# Fitting a nanobody to a helical bacterial surface

How can a binder cover oily side chains when charged ones sit right beside them? Burying hydrocarbon is generally favorable, but taking water away from a charge is costly unless a polar partner replaces it. The target here, a bacterial cytotoxic translational repressor of a toxin-antitoxin stability system, poses this problem on a mostly helical surface.

Target sequence: MKVQTTGPFDKDYQSLPETVQAQAEKQLTTLLENPHHPSLRIKKIKGHPYVWEGRITKSYRFTFQIVGEVYLLRRIGTHDILKTP

Starting nanobody: QVQLQESGGGLVQPGGSLTLSCAASGYTSSIYIMGWFRQAPGKENEGVAAITTLLGYTTYADSVKGRFTISRDNAKDTVYLRMNSLKPEDTAIYYCASIDPDSEDLDEYDYWGQGTQVTVSS

Predicted starting complex, target first:
Amino acid sequence: MKVQTTGPFDKDYQSLPETVQAQAEKQLTTLLENPHHPSLRIKKIKGHPYVWEGRITKSYRFTFQIVGEVYLLRRIGTHDILKTP
Amino acid sequence: QVQLQESGGGLVQPGGSLTLSCAASGYTSSIYIMGWFRQAPGKENEGVAAITTLLGYTTYADSVKGRFTISRDNAKDTVYLRMNSLKPEDTAIYYCASIDPDSEDLDEYDYWGQGTQVTVSS
């Protein structure tokens, strides 16, 4: 599996505090190594077929699709991103 | 034991270029962010540039944007700072640093190199 970013994800990521960026790098590494790791809390987003949510920290989430062998990263930020995943 | 070792500093004329290198070793976990900092005589330490290791996002201090480029060699745990259009105010000791990947909060640069001197003078 590989990760691939999107324009919205790039913009979201660059607005994050550096400490949250470090935590995001950690959780995305975990996604690649063990997608079933309980800290990721992967779940489907209601009302958005094919879009998944994962956890960065208590306050920060990311969203993605699985396209072939790729995690396509869509958004990252606080809970508000779940309105536009 | 975690080690960061800088190299590539030296004396250069204004408008010149240098490339700094930082080799990282001794980590048992993945490194998530590496950065360059500098300290000029009589001034506080300031962040210059940082790079995230999985996604490769970069950040820069405003004073160096467009002149400095941070990059990383995926195969070697090595980070570079290419410095172009150097100015006398870039004169400083440059430090490589990383956030401890095993720290609970990932919120501080815990590991530091010894520093490499960059001097920009005619």
């Amino acid at each position: 599996m590989k990760v691939q970013t999107t324009g919205p994800f790039d913009k979201d990521y660059q607005s994050l505090p550096e400490t949250v960026q470090a935590q995001a790098e950690k959780q995305l590494t975990t996604l690649l190594e063990n997608p079933h790791h309980p800290s990721l809390r992967i779940k489907k987003i209601k009302g958005h077929p094919y879009v998944w949510e994962g956890r960065i920290t208590k306050s920060y989430r990311f969203t993605f699709q699985i396209v072939g062998e790729v995690y396509l990263l869509r958004r990252i930020g606080t809970h508000d991103i779940l309105k536009t995943p | 034991q975690v080690q960061l070792q800088e190299s590539g500093g030296g004396l250069v004329q204004p408008g010149g270029s240098l490339t700094l290198s930082c080799a990282a070793s001794g980590y048992t976990s993945s490194i998530y962010i590496m950065g360059w900092f500098r300290q000029a005589p009589g001034k506080e330490n300031e962040g210059v540039a940082a790079i995230t290791t999985l996604l490769g996002y970069t950040t820069y201090a405003d004073s160096v944007k467009g002149r400095f480029t941070i990059s990383r060699d995926n195969a070697k745990d090595t980070v570079y700072l290419r410095m172009n259009s150097l100015k006398p105010e870039d004169t400083a000791i440059y430090y490589c640093a990383s956030i401890d990947p095993d720290s609970e909060d990932l919120d501080e640069y815990d590991y530091w190199g010894q520093g490499t001197q960059v001097t920009v003078s005619s």

Nothing was measured in a laboratory: all structures and effects on binding are a model's predictions. Residues are numbered sequentially along each chain, not by an antibody scheme. Each candidate is made from the best design so far, called the reference, and compared with it.

## CDR2 and its neighboring loops

What happens with Leu54→Ser in the nanobody's CDR2 loop? Predicted binding is sharply reduced. Leucine lies against the target's Leu28 and Leu32 and makes a backbone hydrogen bond to its Glu25. The candidate has no reliable placement, but a small, polar serine presumably leaves those target leucines poorly covered.

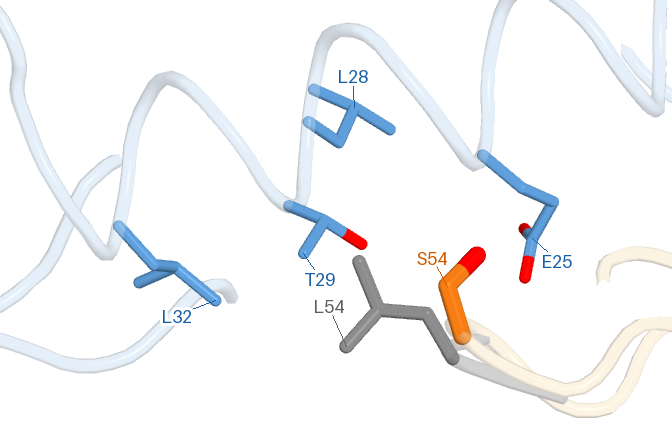
Leu54→Ser is overlaid on the reference pose, with the old side chain gray, the new one orange, and target Glu25, Leu28 and Leu32 blue. The close-ups each come from a single predicted structure, whose polar contacts are dashed; the description keeps to bonds found in a majority of the models.

How does Tyr32→Gln/Leu55→Ile/Asp107→Thr fare, with a mutation in each CDR? Predicted binding is reduced. In the reference, Tyr32 touches target Ala22, Glu25 and Lys26; Leu55 sits among target Phe9, Tyr13, Glu25 and Leu28; and Asp107 meets target Thr19. The new arrangement is uncertain. Losing a ring or moving a side-chain branch could loosen the fit, but no single mutation can be blamed.

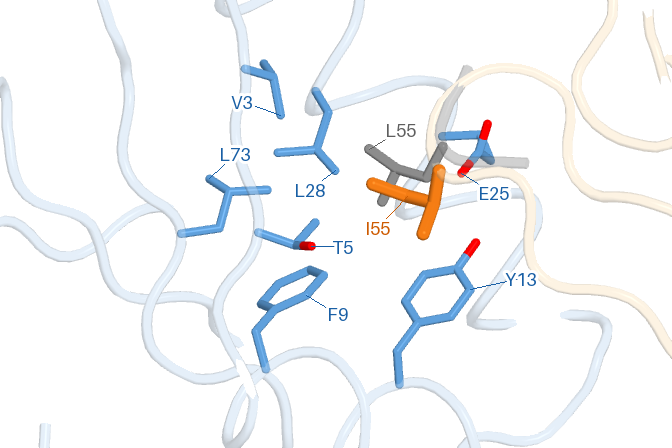
Leu55→Ile is shown with target Phe9, Tyr13, Glu25 and Leu28.

What about Leu55→Phe alone? This greatly reduces predicted binding, and the model cannot settle on a bound arrangement. Both side chains are hydrophobic, so the space by target Phe9, Tyr13 and Leu28 probably selects for shape as well.

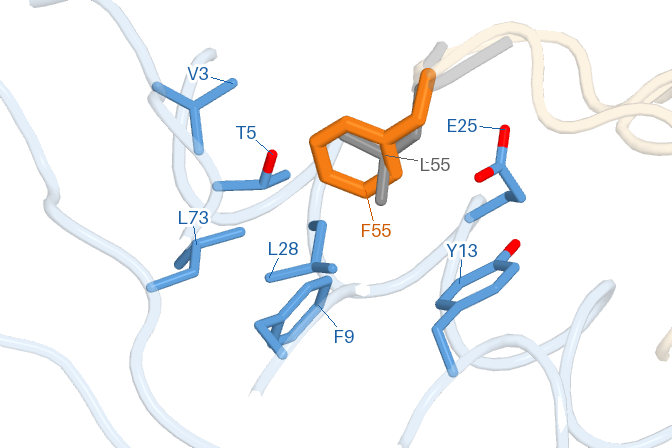
Leu55→Phe appears beside target Phe9, Tyr13, Leu28 and Leu73.

Does Ile33→Tyr/Thr52→Arg/Leu106→Gln make a difference? Predicted binding is essentially unchanged, and the starting design stays the reference. In CDR1, Tyr33 keeps isoleucine's contacts with target Glu18 and Ala22 and adds a hydrogen bond to that glutamate. In CDR2, Arg52 keeps threonine's contacts with target Tyr13 and Glu25 and hydrogen-bonds to target Gln21. However, CDR3 position 106 lets go of target Ala22, Gln23 and Lys26, so gains and losses may cancel.

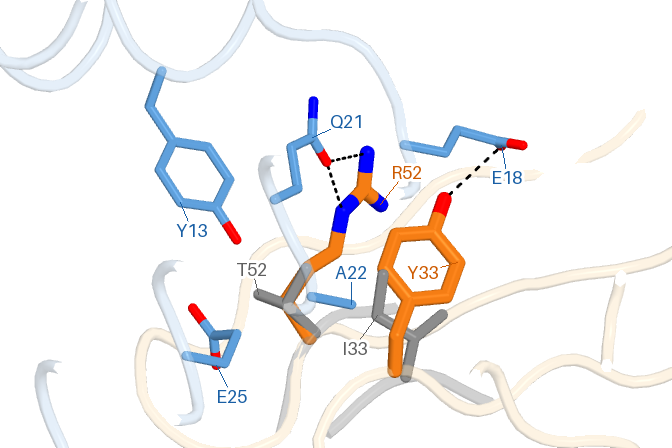
Ile33→Tyr/Thr52→Arg is drawn with target Tyr13, Glu18, Gln21, Ala22 and Glu25.

## CDR1 and the loops along the helical face

What does Ser29→Leu do in CDR1? Predicted binding is improved, and this candidate becomes the reference. Neither side chain touches the target steadily, so direct contact does not explain the result. Elsewhere, the binder's Ile99 gains contact with target Glu18, Thr19 and Ala22 while some other contacts lapse, which suggests an indirect shift in the loops.

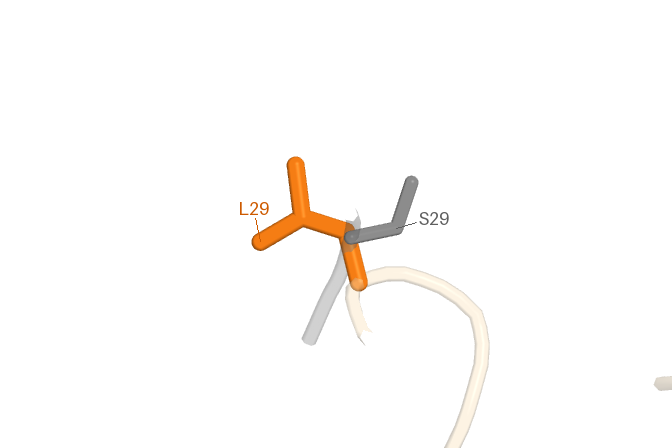
Ser29→Leu is shown with no target residue near enough to draw.

Where does Tyr32→Glu/Tyr57→Lys/Ile99→Arg/Glu108→Thr lead? Predicted binding is heavily reduced, with no dependable structure to inspect. The binder gives up the packing side chains of Tyr32 and Ile99, along with CDR2's Tyr57, which hydrogen-bonds to target Asp10 and leans on target Tyr13. Its Glu108 only grazes the target. Putting charges at packed positions may be costly, particularly a glutamate beside target Glu25.

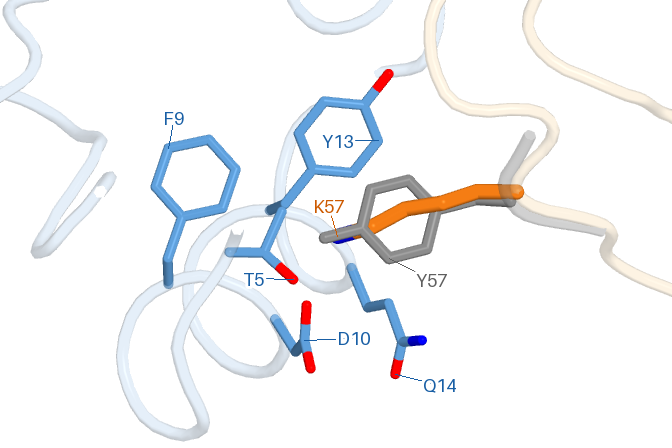
Tyr57→Lys is overlaid on the reference pose near target Asp10, Tyr13 and Gln14.

What follows from Thr52→Ile by itself? Predicted binding is strongly reduced, and the new contacts cannot be trusted. Threonine rests against target Tyr13 and Glu25. Isoleucine retains its branching but swaps the hydroxyl for bulkier hydrocarbon, which may suit this partly polar spot poorly. The arginine seen earlier is larger still, but flexible and polar at its tip.

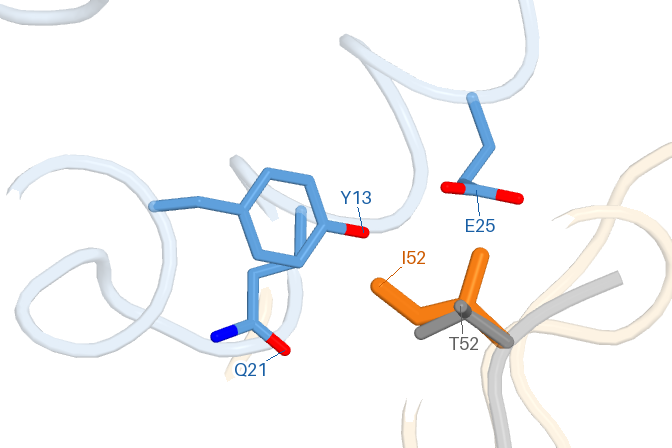
Thr52→Ile is superimposed on the reference pose beside target Tyr13, Gln21 and Glu25.

How does the design respond to Leu54→Pro/Leu55→Phe/Pro101→Gly/Glu108→Phe? Predicted binding is greatly reduced, and no clear pose emerges. Both CDR2 leucines make backbone hydrogen bonds to target Glu25, and proline has no backbone NH to donate. Glycine may also loosen CDR3, where Pro101 meets target Ala22, Gln23 and Lys26. Leu55→Phe, already unfavorable alone, could be explanation enough.

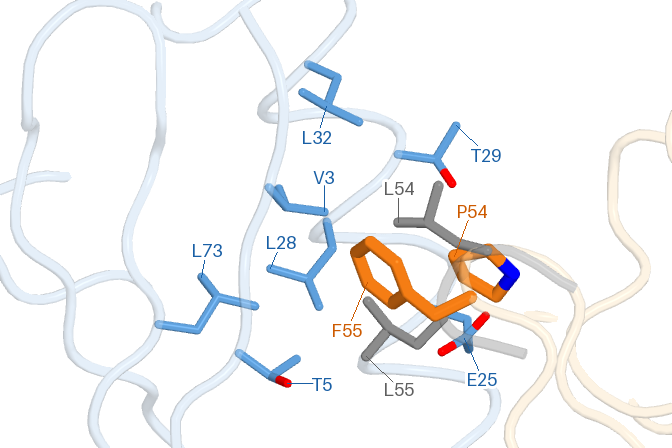
Leu54→Pro/Leu55→Phe is laid onto the reference pose with target Glu25, Leu28, Leu32 and Leu73.

And Thr52→Lys/Thr53→Arg/Pro101→Ala? Predicted binding is improved, and all three mutations enter the reference. Lys52 hydrogen-bonds to target Tyr13 and Gln21, bonds that threonine does not make. Position 53 trades a backbone hydrogen bond to target Glu25 for a hydrogen bond to target Thr29, while Ala101 only brushes proline's former partners.

Meanwhile, the binder's Leu29 reaches target Thr29 and Glu33, and its Tyr32 hydrogen-bonds to target Glu18. Long, positive side chains plausibly suit this glutamate-rich helix, although the individual contributions cannot be separated.

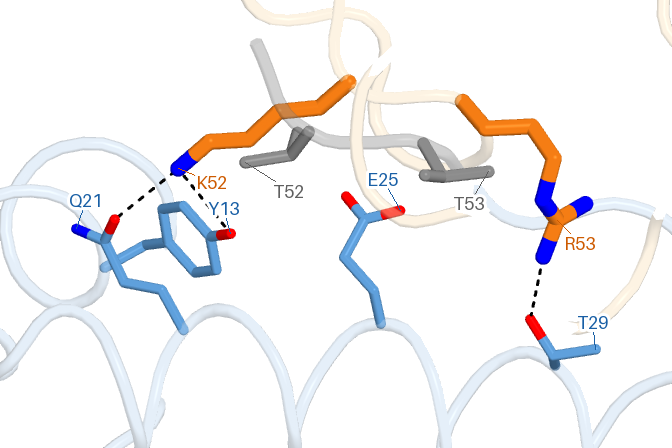
Thr52→Lys/Thr53→Arg appears with target Tyr13, Gln21, Glu25 and Thr29.

## The aromatic contacts and the hydrophobic patch

What comes of Leu29→Phe/Tyr32→Phe/Ile33→Val/Tyr57→Met? Predicted binding is much reduced. Phe29 loses leucine's hold on target Thr29 and Glu33, though Val33 picks up target Ala22. Phe32 and Met57 still touch the target, but without the tyrosines' hydrogen bonds to its Glu18 and Asp10. Bonds from binder Lys52 to target Tyr13 and binder Arg53 to target Thr29 also vanish. Packing alone seems a poor substitute for this polar network.

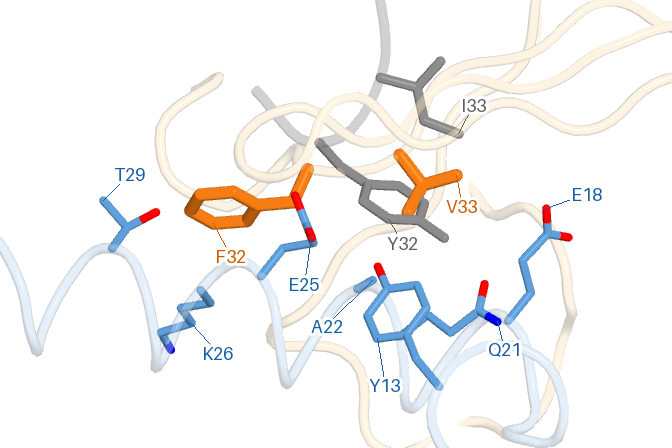
Tyr32→Phe/Ile33→Val is shown with target Glu18, Ala22, Glu25 and Lys26.

How about Tyr32→Ile/Arg53→Leu/Leu54→Phe/Tyr57→Arg? Here predicted binding is steeply reduced, and the placement is doubtful. The candidate replaces the side chains that hydrogen-bond to target Glu18, Thr29 and Asp10. It also puts a ring where Leu54 fits against target Val3 and Leu28. Lost bonds, crowding or both could be responsible.

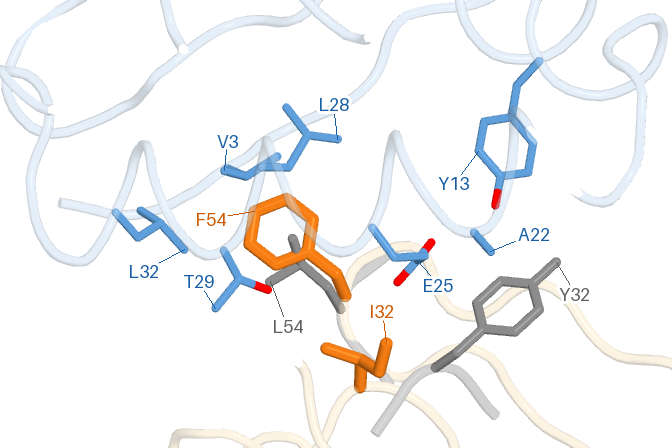
Tyr32→Ile/Leu54→Phe is drawn near target Val3, Ala22, Glu25, Leu28 and Leu32.

What if the only mutation is Leu55→Ala? Predicted binding is greatly reduced. No convincing complex is modelled, but a methyl group probably cannot fill the space that leucine occupies among target Phe9, Tyr13 and Leu28.

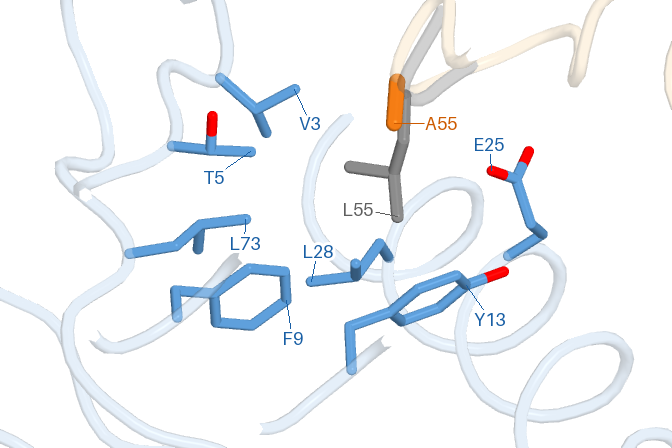
Leu55→Ala is overlaid on the reference pose among target Phe9, Tyr13, Glu25 and Leu28.

What is the effect of Lys52→Ser/Tyr57→Leu/Ala101→Gly? The combination sharply reduces predicted binding and leaves the pose unresolved. Serine is polar but likely too short to reproduce lysine's bonds to target Tyr13 and Gln21, and leucine's side chain cannot hydrogen-bond to target Asp10. The binder's Ala101 has little contact to lose, though glycine may add flexibility.

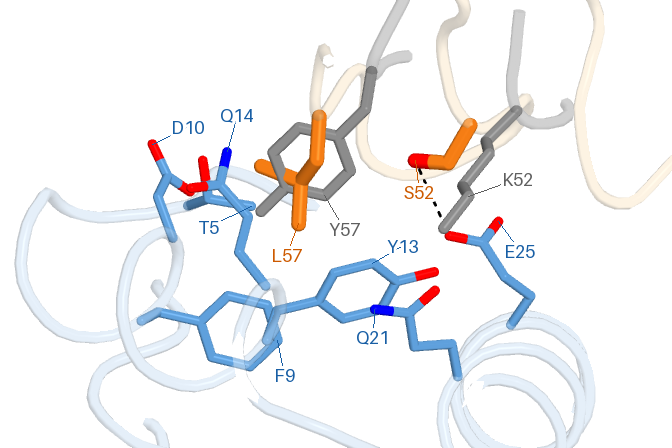
Lys52→Ser/Tyr57→Leu appears alongside target Asp10, Tyr13 and Gln21.

How does Leu55→Phe behave in the present reference? Predicted binding is again greatly reduced. This time the ring keeps leucine's partners and also reaches target Thr5 and Leu73. Yet binder Lys52 stops packing against target Tyr13, and binder Arg53 loses its bond to target Thr29. The larger side chain may displace CDR2, so touching more residues need not mean fitting better.

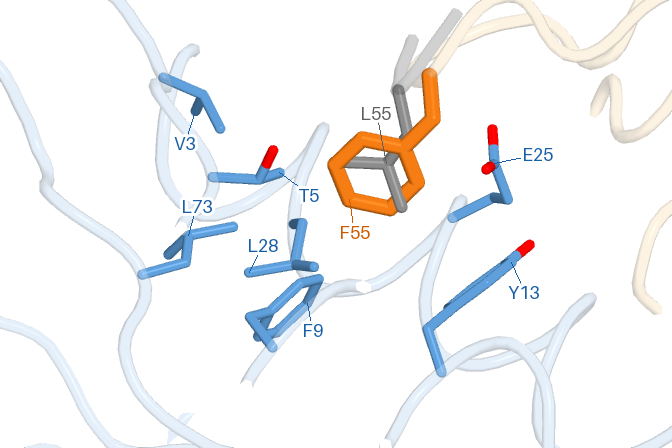
Leu55→Phe is shown among target Thr5, Phe9, Tyr13, Leu28 and Leu73.

## The charged edges of the site

Where does Leu29→Phe/Ile33→Leu/Arg53→His/Tyr57→Asn leave the design? Predicted binding is strongly reduced, with no trustworthy geometry. In the reference, Leu29 and Arg53 both engage target Thr29, Ile33 skims target Glu18, and Tyr57 bonds to target Asp10. Histidine and asparagine can form hydrogen bonds, but may lack the reach of the residues they replace.

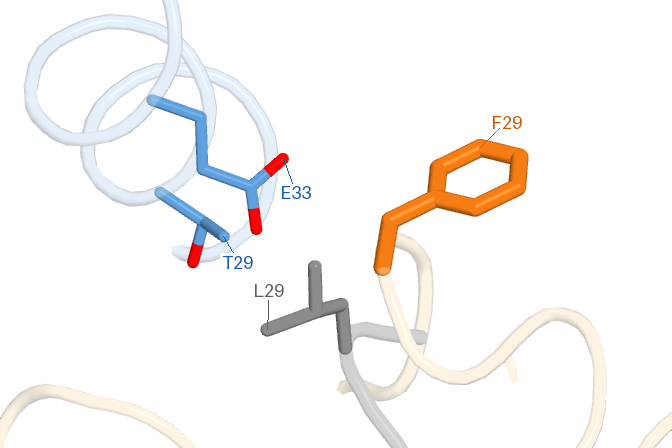
Leu29→Phe is drawn with target Thr29 and Glu33.

What happens with Ile33→Lys/Met34→Val/Ala101→Pro/Asp105→Arg? Predicted binding is greatly improved, and the candidate becomes the reference. Lys33 turns a glancing contact with target Glu18 into a salt bridge. The restored Pro101 rests on target Ala22 and Lys26 and makes a backbone hydrogen bond to target Gln23, all of which alanine scarcely reaches. Binder positions 34 and 105 have no steady target contact before or after. Charge pairing and a stiffer CDR3 are plausible causes, but neither is tested alone.

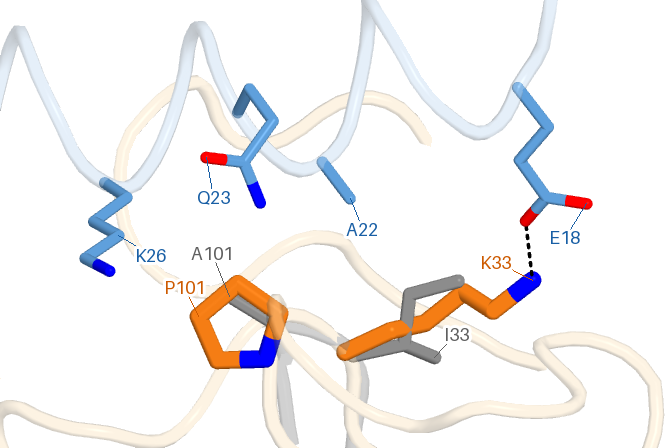
Ile33→Lys/Ala101→Pro is shown with target Glu18, Ala22, Gln23 and Lys26.

## The whole interface

This last candidate is the best overall, with predicted binding greatly improved over the start. It carries Ser29→Leu/Ile33→Lys/Met34→Val/Thr52→Lys/Thr53→Arg/Asp105→Arg.

Final nanobody: QVQLQESGGGLVQPGGSLTLSCAASGYTLSIYKVGWFRQAPGKENEGVAAIKRLLGYTTYADSVKGRFTISRDNAKDTVYLRMNSLKPEDTAIYYCASIDPDSERLDEYDYWGQGTQVTVSS

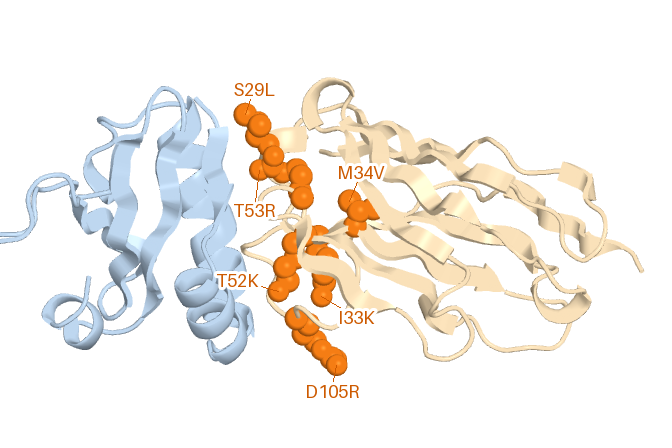
The final complex has the target in pale blue and the binder in pale orange, with side chains that differ from the start as orange spheres.

The predictions favor a closely fitted hydrophobic center surrounded by polar partners. Binder Leu54 and Leu55 supply that center, covering target Val3, Phe9, Tyr13, Leu28 and Leu32 while making backbone hydrogen bonds to target Glu25.

Around it, they favor tyrosines at binder positions 32 and 57 to bond with target Glu18 and Asp10. Long, positive side chains at 33, 52 and 53 reach target Glu18, Gln21 and Thr29, respectively, and proline at 101 sits against the helix. These preferences rest largely on combined mutations, whereas leucine at binder position 29 improves predicted binding on its own.

The clearest choices to avoid in the binder are serine at 54, isoleucine at 52, and either shrinking Leu55 to alanine or enlarging it to phenylalanine. Replacing Tyr32 or Tyr57 also looks risky, since every candidate that does so has reduced predicted binding.